A tryptophan, the only one in the chain, sits in a loop beside a stretch of strands rich in leucine, isoleucine and tyrosine. This largely hydrophobic surface belongs to the target, a DUF4397 domain-containing protein from the Bacteroidota/Chlorobiota group, and the binder set against it was a nanobody of 125 residues. All structures and binding effects described here come from prediction rather than measurement.

Target sequence: MANTINVKQCDNELIILAYQGSASFELCRILSGNYNSVNVNINIYPGQFQGTLLLDGINIGLNGNYNIALAPGIYSLIGLCVDWGGPQACAFSLNGVGVSMITTGASIGLFAYTAPVTLTV

Starting nanobody: QVQLQESGGGLVQPGGSLRLSCAASGFTVRNNVMGWFRQAPGKEREFVAASLSIVGLTNYADSVKGRFTISTDNAKNTVYLQMNSLNSGDTAVYYCAAQRYFGGYFTPESSYNYWGQGTQVTVSS

Modelled complex:
């Protein structure tokens, strides 16, 4: 099964958590300063998970295709959006479908999050 | 100013129960990762449980799964640890902790920025 996460908005952090049953882990973390040139595609394929995909774009734009291996199964993904101050932006899609963000109303820190979305690998 | 204050520790017999409380001020429990750690004499401090209430996530150490429950009362800005079926291995000082501005991982103590002073739990007959 092929799955793709696309990120086009990130200021400052997008953290995607994955959990399966009682286990949870950080799938990926994307850092971006005030750059609007974030265009990251993360392809998820069956395999042994190698640890969090960390992308640091604080001082440069982030563009590219990246890969994450995950053991086959059904996961729940939750997006968390964190601001360090200043403008706030955070969005991703899963398999071409934008994931709705729910604001916390905070002007700094965790300012938005998603409901769980299902990922089947 | 962030403060965390634990309460509810004490002496309990094996098989008994306790509920620990952690009252928070200076930030909102709902929006932040809250955790419980414990340290037995002569041991390293170890992860017990964590929650991120706003998204309904909880995480537990394997040694306490099914026996301990973390919960929050957002109106009182308080996090709880319900401890059931206690045994001598649960004897420790229990610490409440928080990750202001979410540090990414639930279990490493280095991810937690704020700590309470601890409350003693002793399980003995």
């Amino acid at each position: 099964m092929a799955n793709t996460i696309n990120v086009k908005q990130c200021d400052n952090e997008l953290i995607i958590l994955a959990y399966q049953g009682s286990a949870s882990f950080e799938l990926c973390r994307i850092l971006s300063g005030n750059y609007n040139s974030v265009n990251v595609n993360i392809n998820i394929y069956p395999g042994q998970f190698q640890g969090t995909l960390l992308l640091d774009g604080i001082n440069i734009g982030l563009n590219g295709n990246y890969n994450i291996a995950l053991a086959p199964g059904i996961y729940s993904l939750i997006g968390l959006c964190v601001d360090w101050g200043g403008p706030q932006a955070c969005a991703f899609s899963l398999n071409g479908v934008g994931v709705s963000m729910i604001t916390t109303g905070a002007s700094i820190g965790l300012f938005a999050y998603t409901a769980p979305v299902t990922l089947t690998v | 100013q962030v403060q965390l204050q634990e309460s509810g520790g004490g002496l309990v017999q094996p098989g008994g129960s306790l509920r620990l409380s952690c009252a928070a001020s200076g930030f909102t429990v709902r929006n932040n990762v809250m955790g419980w750690f414990r340290q037995a004499p002569g041991k390293e401090r170890e992860f017990v449980a964590a929650s991120l209430s706003i998204v309904g996530l909880t995480n537990y150490a394997d040694s306490v799964k099914g026996r301990f429950t973390i919960s929050t009362d957002n109106a009182k800005n308080t996090v709880y640890l319900q401890m059931n079926s206690l045994n001598s291995g649960d004897t420790a000082v229990y610490y409440c902790a928080a990750q202001r501005y979410f540090g990414g991982y639930f279990t490493p103590e280095s991810s937690y920025n704020y700590w309470g002073q601890g409350t003693q739990v002793t399980v003995s007959s």

Residues are numbered sequentially along each chain, not by an antibody scheme. In the starting model, the nanobody's CDR2 laid four aliphatic side chains on the target: L52 against L80, I54 against T104 and Y113, V55 against I78 and Y113, and L57 against Y19. From CDR3, Y101 met the target's I108 and G109, F102 met I15 and L80, and the backbone of G103 formed a hydrogen bond with R29.

## Mutant 1: F102→L

The edit F102→L in CDR3 left predicted affinity about where it was. The phenylalanine had rested on the target's I15 and L80. The leucine lay against V82 and L110 instead, and its backbone made a hydrogen bond to R29. One set of hydrophobic partners was exchanged for another, which suggests that this position did not require an aromatic ring. The starting design was kept.

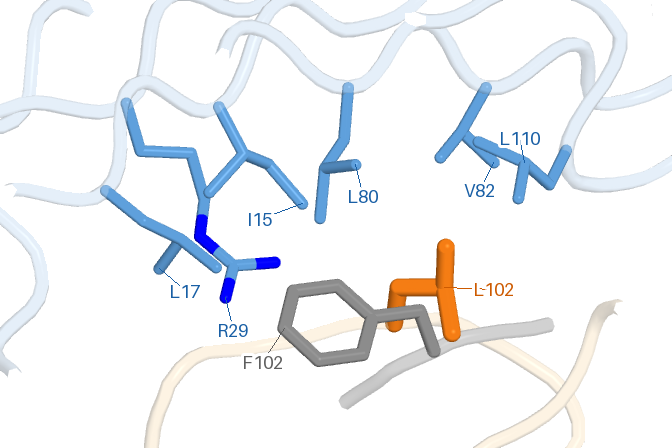
F102→L near target residues I15, L17, R29, L80, V82 and L110, with the old side chain in gray, the new one in orange and the target's residues in blue. Each close-up shows one of several predicted models, with close polar atoms joined by dashes; the text follows the consensus of the predictions, so the two can differ.

## Mutant 2: N31→G

With N31→G in CDR1, the nanobody was predicted to bind more weakly. The asparagine had only grazed the target's T104 and L110, yet the mutant could not be placed on the target with confidence. Such light contact hardly explains the loss. Glycine allows a backbone more freedom, so a loosened CDR1 is one possible cause. The edit was dropped.

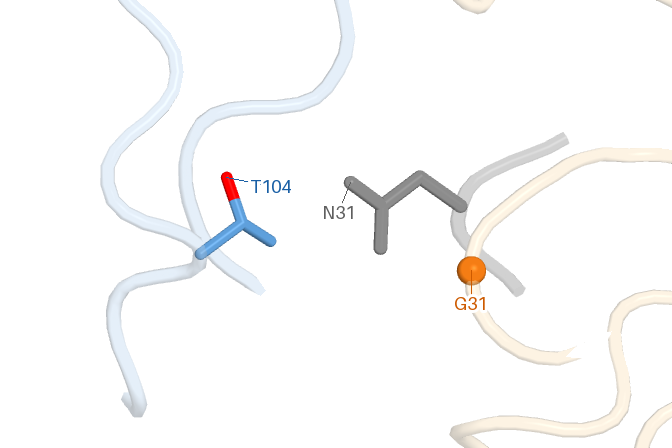
N31→G beside the target's T104.

## Mutant 3: I54→S

I54→S in CDR2 was expected to reduce affinity. The isoleucine had lain against the target's T104 and Y113, and with serine the model found no reliable binding arrangement. A short, polar side chain offers little surface to a tyrosine ring, so the loss probably reflected the removal of a hydrophobic support. Isoleucine stayed.

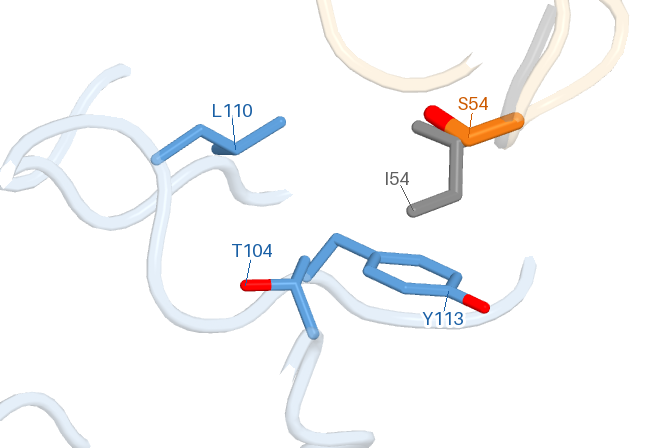
I54→S, with the mutant laid onto the earlier design's pose, near the target's T104, L110 and Y113.

## Mutant 4: Y105→A

Y105→A in CDR3 brought neither a predicted gain nor a clear loss. The tyrosine had brushed the target's E26 and T52, whereas the alanine made no lasting contact. At this stage the ring apparently contributed little, as is common for a large residue at the rim of an interface. The starting design remained the best design so far.

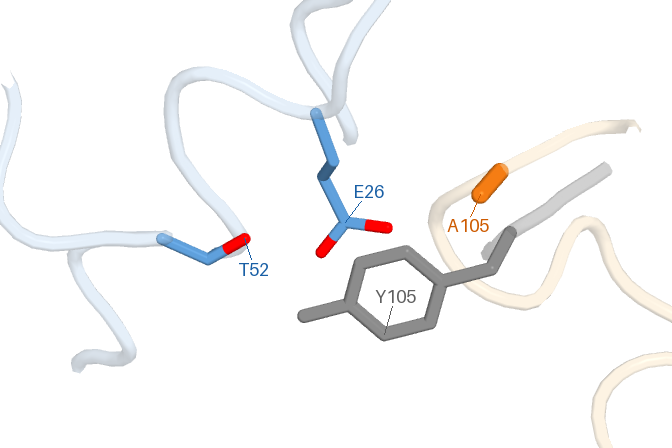
Y105→A near the target's E26 and T52.

## Mutant 5: Y101→H/F102→V

The paired CDR3 edits Y101→H/F102→V gave a large predicted gain. The histidine gave up the tyrosine's contacts with the target's I108 and G109 and found no steady replacement. The valine lay against L110, where the phenylalanine had used I15 and L80. Further along the loop, the backbone of the nanobody's G104 acquired a hydrogen bond to the target's E26.

Two smaller side chains may have let CDR3 settle in a way that brought its backbone to the target. Because the edits came together, neither could be credited alone. Both were carried forward in the new best design so far.

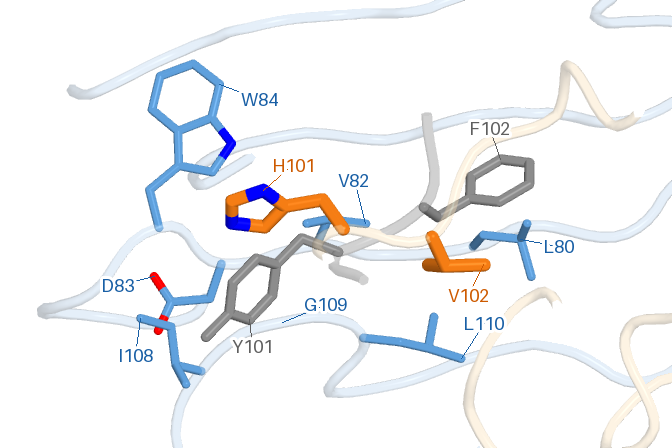
Y101→H/F102→V among the target's L80, V82, D83, W84, I108, G109 and L110.

## Mutant 6: V55→I

Predicted binding was essentially unchanged by V55→I in CDR2. The isoleucine kept the valine's contacts with the target's I78 and Y113 and also reached L80. In CDR3, the backbone of G104 gained a hydrogen bond to the target's S24, while Y105 leaned on F25 and bonded to the backbone of E26. These additions brought no evident advantage. Either β-branched hydrophobic residue seemed to suit the position, and valine was retained.

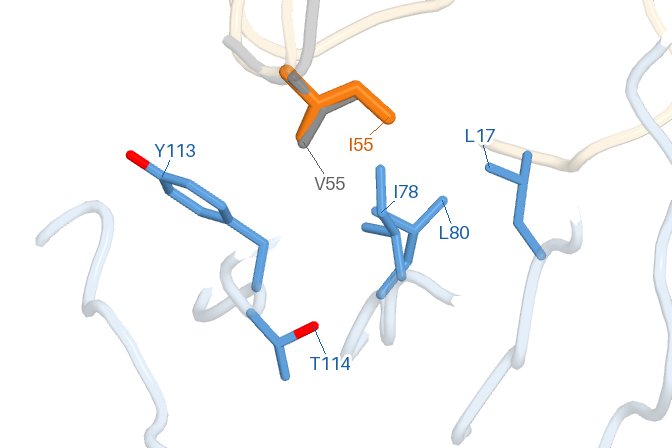
V55→I near the target's L17, I78, L80, Y113 and T114.

## Mutant 7: T107→R

The modelled interface improved with T107→R in CDR3. Neither the threonine nor the arginine held a steady contact with the target. Elsewhere, the nanobody's Y105 came to rest on the target's F25, and V102 lost its contact with L110. This exchange does not readily explain the gain, which may have arisen indirectly from the shape or charge of the loop. R107 joined the best design so far.

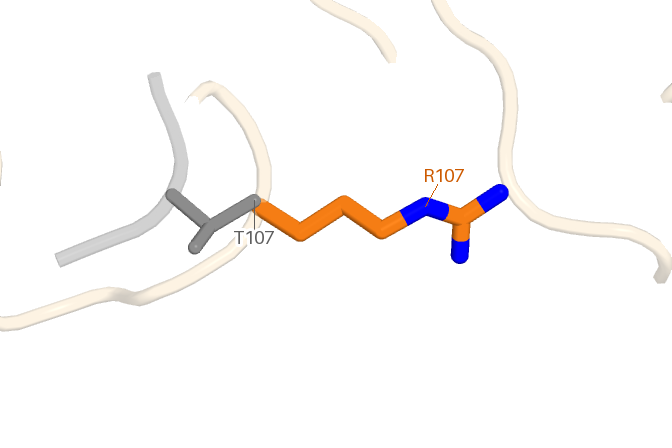
T107→R, with no target residue close enough to be drawn.

## Mutant 8: H101→F

H101→F in CDR3 was expected to enhance affinity. Where the histidine had lacked a stable partner, the phenylalanine lay against the target's V82, W84, I108 and G109. The nanobody's N31 also closed onto the target's T104 and V102 regained L110, although Y105 left F25.

A nonpolar ring suits a patch built from tryptophan and aliphatic side chains, and it is cheaper to take out of water than histidine's polar imidazole. That match is a plausible source of the gain. The original tyrosine had reached part of the same patch, but with a different neighbour at 102, so the two rings were not compared directly. F101 was carried forward.

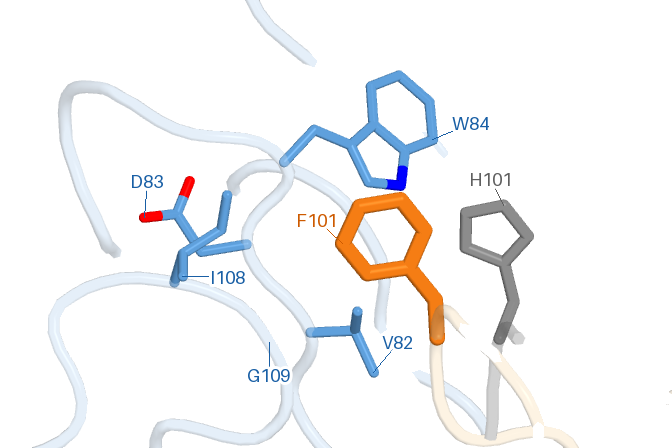
H101→F beside the target's V82, D83, W84, I108 and G109.

## Mutant 9: L57→I/G104→A

L57→I/G104→A, one edit in CDR2 and one in CDR3, was predicted to bind far more weakly. The isoleucine met the target's Y19 as the leucine had. The alanine pressed against L17, F25 and E26, but the backbone hydrogen bond that glycine had made to E26 was gone. The nanobody's V102 gained the target's L80, while N31 lost T104.

Crowding at 104 or altered branching at 57 could each have done harm, and this mutant could not separate them. Neither edit was kept.

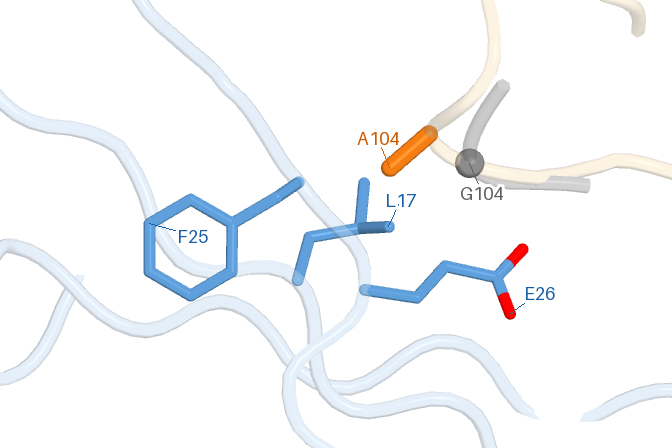
The G104→A edit of the pair, against the target's L17, F25 and E26.

## Mutant 10: G103→S

G103→S made the nanobody more likely to bind, by the model. By now this CDR3 glycine only skimmed the target's I15, E26 and R29, and the serine did the same, so the contacts offered no explanation. Serine restricts a backbone more than glycine does and may have steadied the loop. The mutant became the best design so far, carrying F101, V102, S103 and R107.

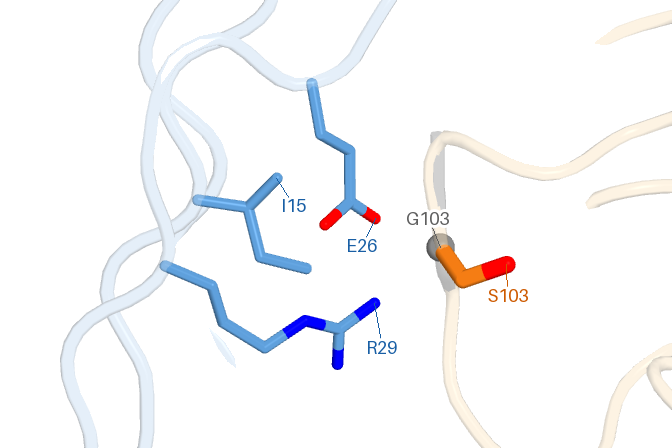
G103→S near the target's I15, E26 and R29.

## Mutant 11: L57→F

The modelled interface deteriorated sharply with L57→F in CDR2. The leucine had rested on the target's Y19, and the phenylalanine kept that partner while extending to S24. Pairing two aromatic rings can be favorable, but here the larger, flatter side chain presumably fitted the available space less well. Leucine was retained.

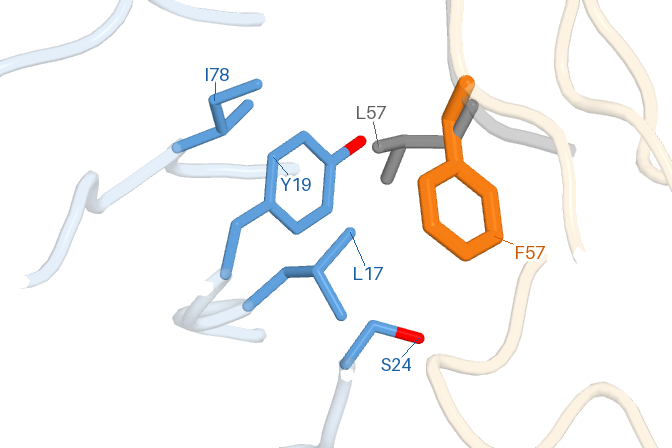
L57→F near the target's L17, Y19, S24 and I78.

## Mutant 12: I54→W/Y105→H

A large predicted loss followed I54→W/Y105→H. In the best design so far, I54 of CDR2 lay against the target's L110 and Y113. Y105 of CDR3, once marginal, now rested on E26 and formed a hydrogen bond with T52. The double mutant had no dependable modelled position on the target.

Tryptophan may have been too bulky for the isoleucine's place, and histidine may have been too short to reach T52. The blame could not be divided, and both edits were discarded.

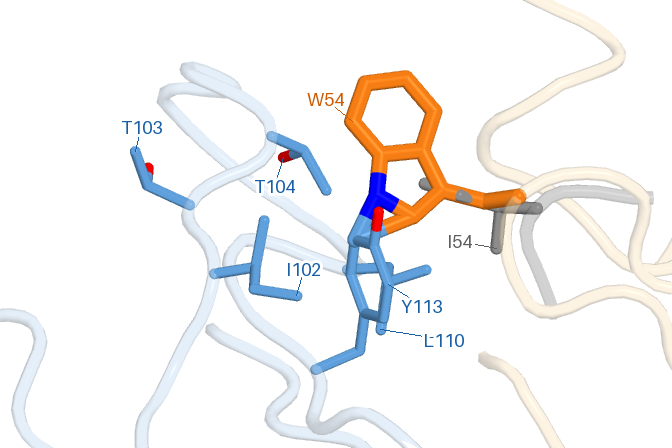
The I54→W edit of the pair, near the target's I102, T103, T104, L110 and Y113.

## Mutant 13: I54→L

I54→L was expected to reduce affinity greatly. The leucine touched the same target residues as the isoleucine, L110 and Y113, and the nanobody's F101 even added a contact with I108. The contacts therefore did not account for the loss. The two isomers differ in where they branch, which affects both their outline and their backbone preferences. Taken with the serine mutant, this suggested that position 54 depended on isoleucine's shape as well as its hydrophobicity. I54 stayed.

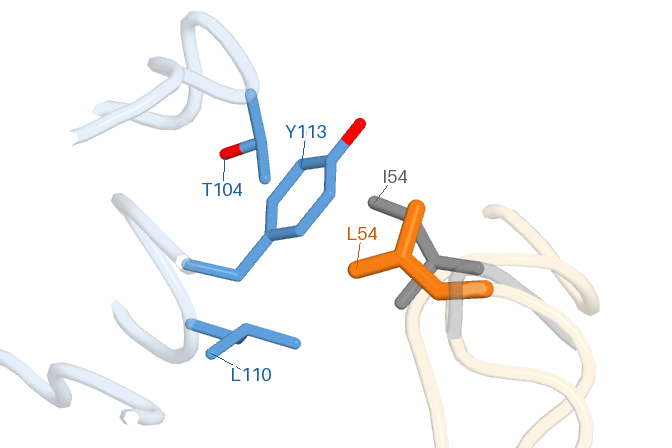
I54→L against the target's T104, L110 and Y113.

## Mutant 14: L57→Y

With L57→Y, the nanobody was much less likely to bind, by the model. The tyrosine preserved the leucine's contact with the target's Y19 and both touched S24 and formed a hydrogen bond with it. The hydroxyl group evidently did not make a ring acceptable here. Phenylalanine had fared similarly, which pointed to aromatic bulk as the shared problem. The edit was not kept.

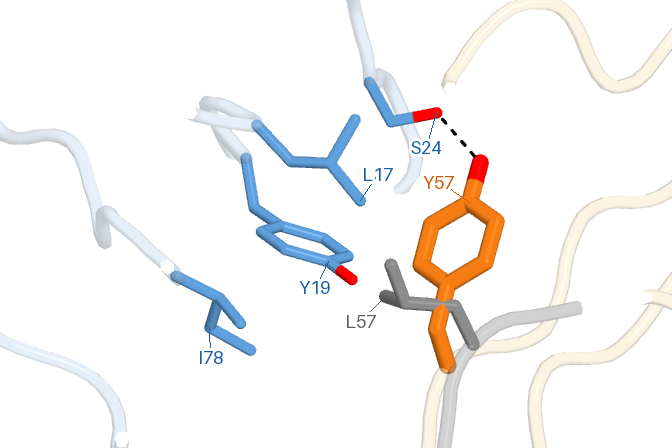
L57→Y near the target's L17, Y19, S24 and I78.

## Mutant 15: G104→A

G104→A, made alone, produced a large predicted loss. The alanine kept the backbone hydrogen bond to the target's E26, added another to S24, and lay against L17, F25 and E26. The nanobody's L57 also reached L17.

These richer contacts did not explain the result. Since alanine did poorly here even with the E26 bond intact, the likelier cause was the methyl group itself, which may have crowded the strand or disfavored a backbone conformation open to glycine. This edit could have sufficed for the loss in mutant 9, leaving the effect of L57→I unknown. Glycine was retained.

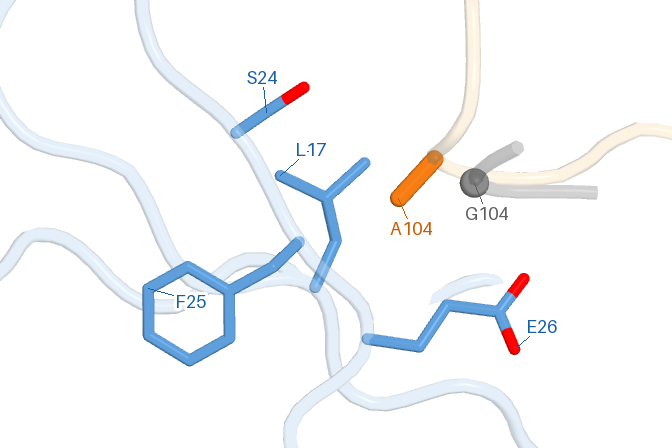
G104→A against the target's L17, S24, F25 and E26.

## Mutant 16: L57→F/Y105→R

The combination L57→F/Y105→R was predicted to bind much more weakly. The nanobody shifted on the target, and the phenylalanine spread from Y19 onto L17, S24 and F25. The arginine gave up the tyrosine's hold on E26 and T52 and merely grazed the target's R29, a residue of like charge.

CDR2 gained backbone hydrogen bonds from V55 to the target's Y19 and from T58 to S24, and V55 reached L80. In CDR3, however, F101 lost V82 and W84, and G104 lost its bond to E26. One loop seemed to have gained contact at the other's expense. L57→F had already caused a large predicted loss alone, so the arginine's share was uncertain. Neither edit was kept.

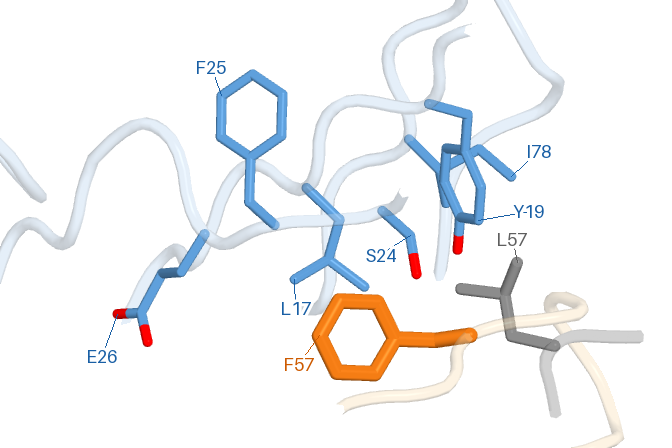
The L57→F edit of the pair, among the target's L17, Y19, S24, F25, E26 and I78.

## What the target wants from a binder

The best design overall was mutant 10, which differed from the start by Y101→F/F102→V/G103→S/T107→R. It was predicted to bind far more tightly than the starting nanobody, and its interface was modelled with confidence.

Final nanobody: QVQLQESGGGLVQPGGSLRLSCAASGFTVRNNVMGWFRQAPGKEREFVAASLSIVGLTNYADSVKGRFTISTDNAKNTVYLQMNSLNSGDTAVYYCAAQRFVSGYFRPESSYNYWGQGTQVTVSS

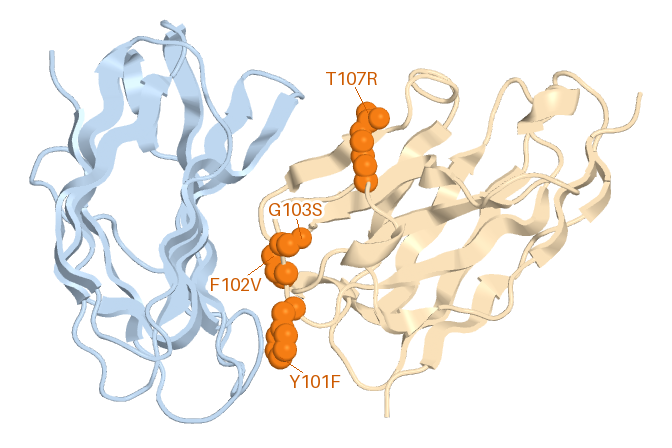
The whole final complex, with the target in pale blue, the nanobody in pale orange and the side chains that differ from the start as orange spheres.

In CDR2, the predictions favored aliphatic side chains of particular shapes: L52 on the target's L80, I54 on L110 and Y113, V55 on I78 and Y113, and L57 on Y19. Position 55 accepted isoleucine as well as valine, and position 52 was never varied. In CDR1, asparagine at 31, which ended against the target's T104, was preferred to glycine.

In CDR3, they favored a nonpolar ring at 101 for the target's V82, W84 and G109, with a compact hydrophobic residue at 102 for L110. Glycine at 104 brought the backbone to the target's E26. Y105 rested on E26 and bonded to T52, although its value in the final design was never isolated. S103 and R107 each gave a predicted gain with little or no direct contact.

The edits to avoid, by the model, were serine or leucine at 54, an aromatic ring at 57, alanine at 104 and glycine at 31. Several of these added contacts and still lost predicted affinity, so this surface appeared to reward a close fit of shape more than the amount of contact.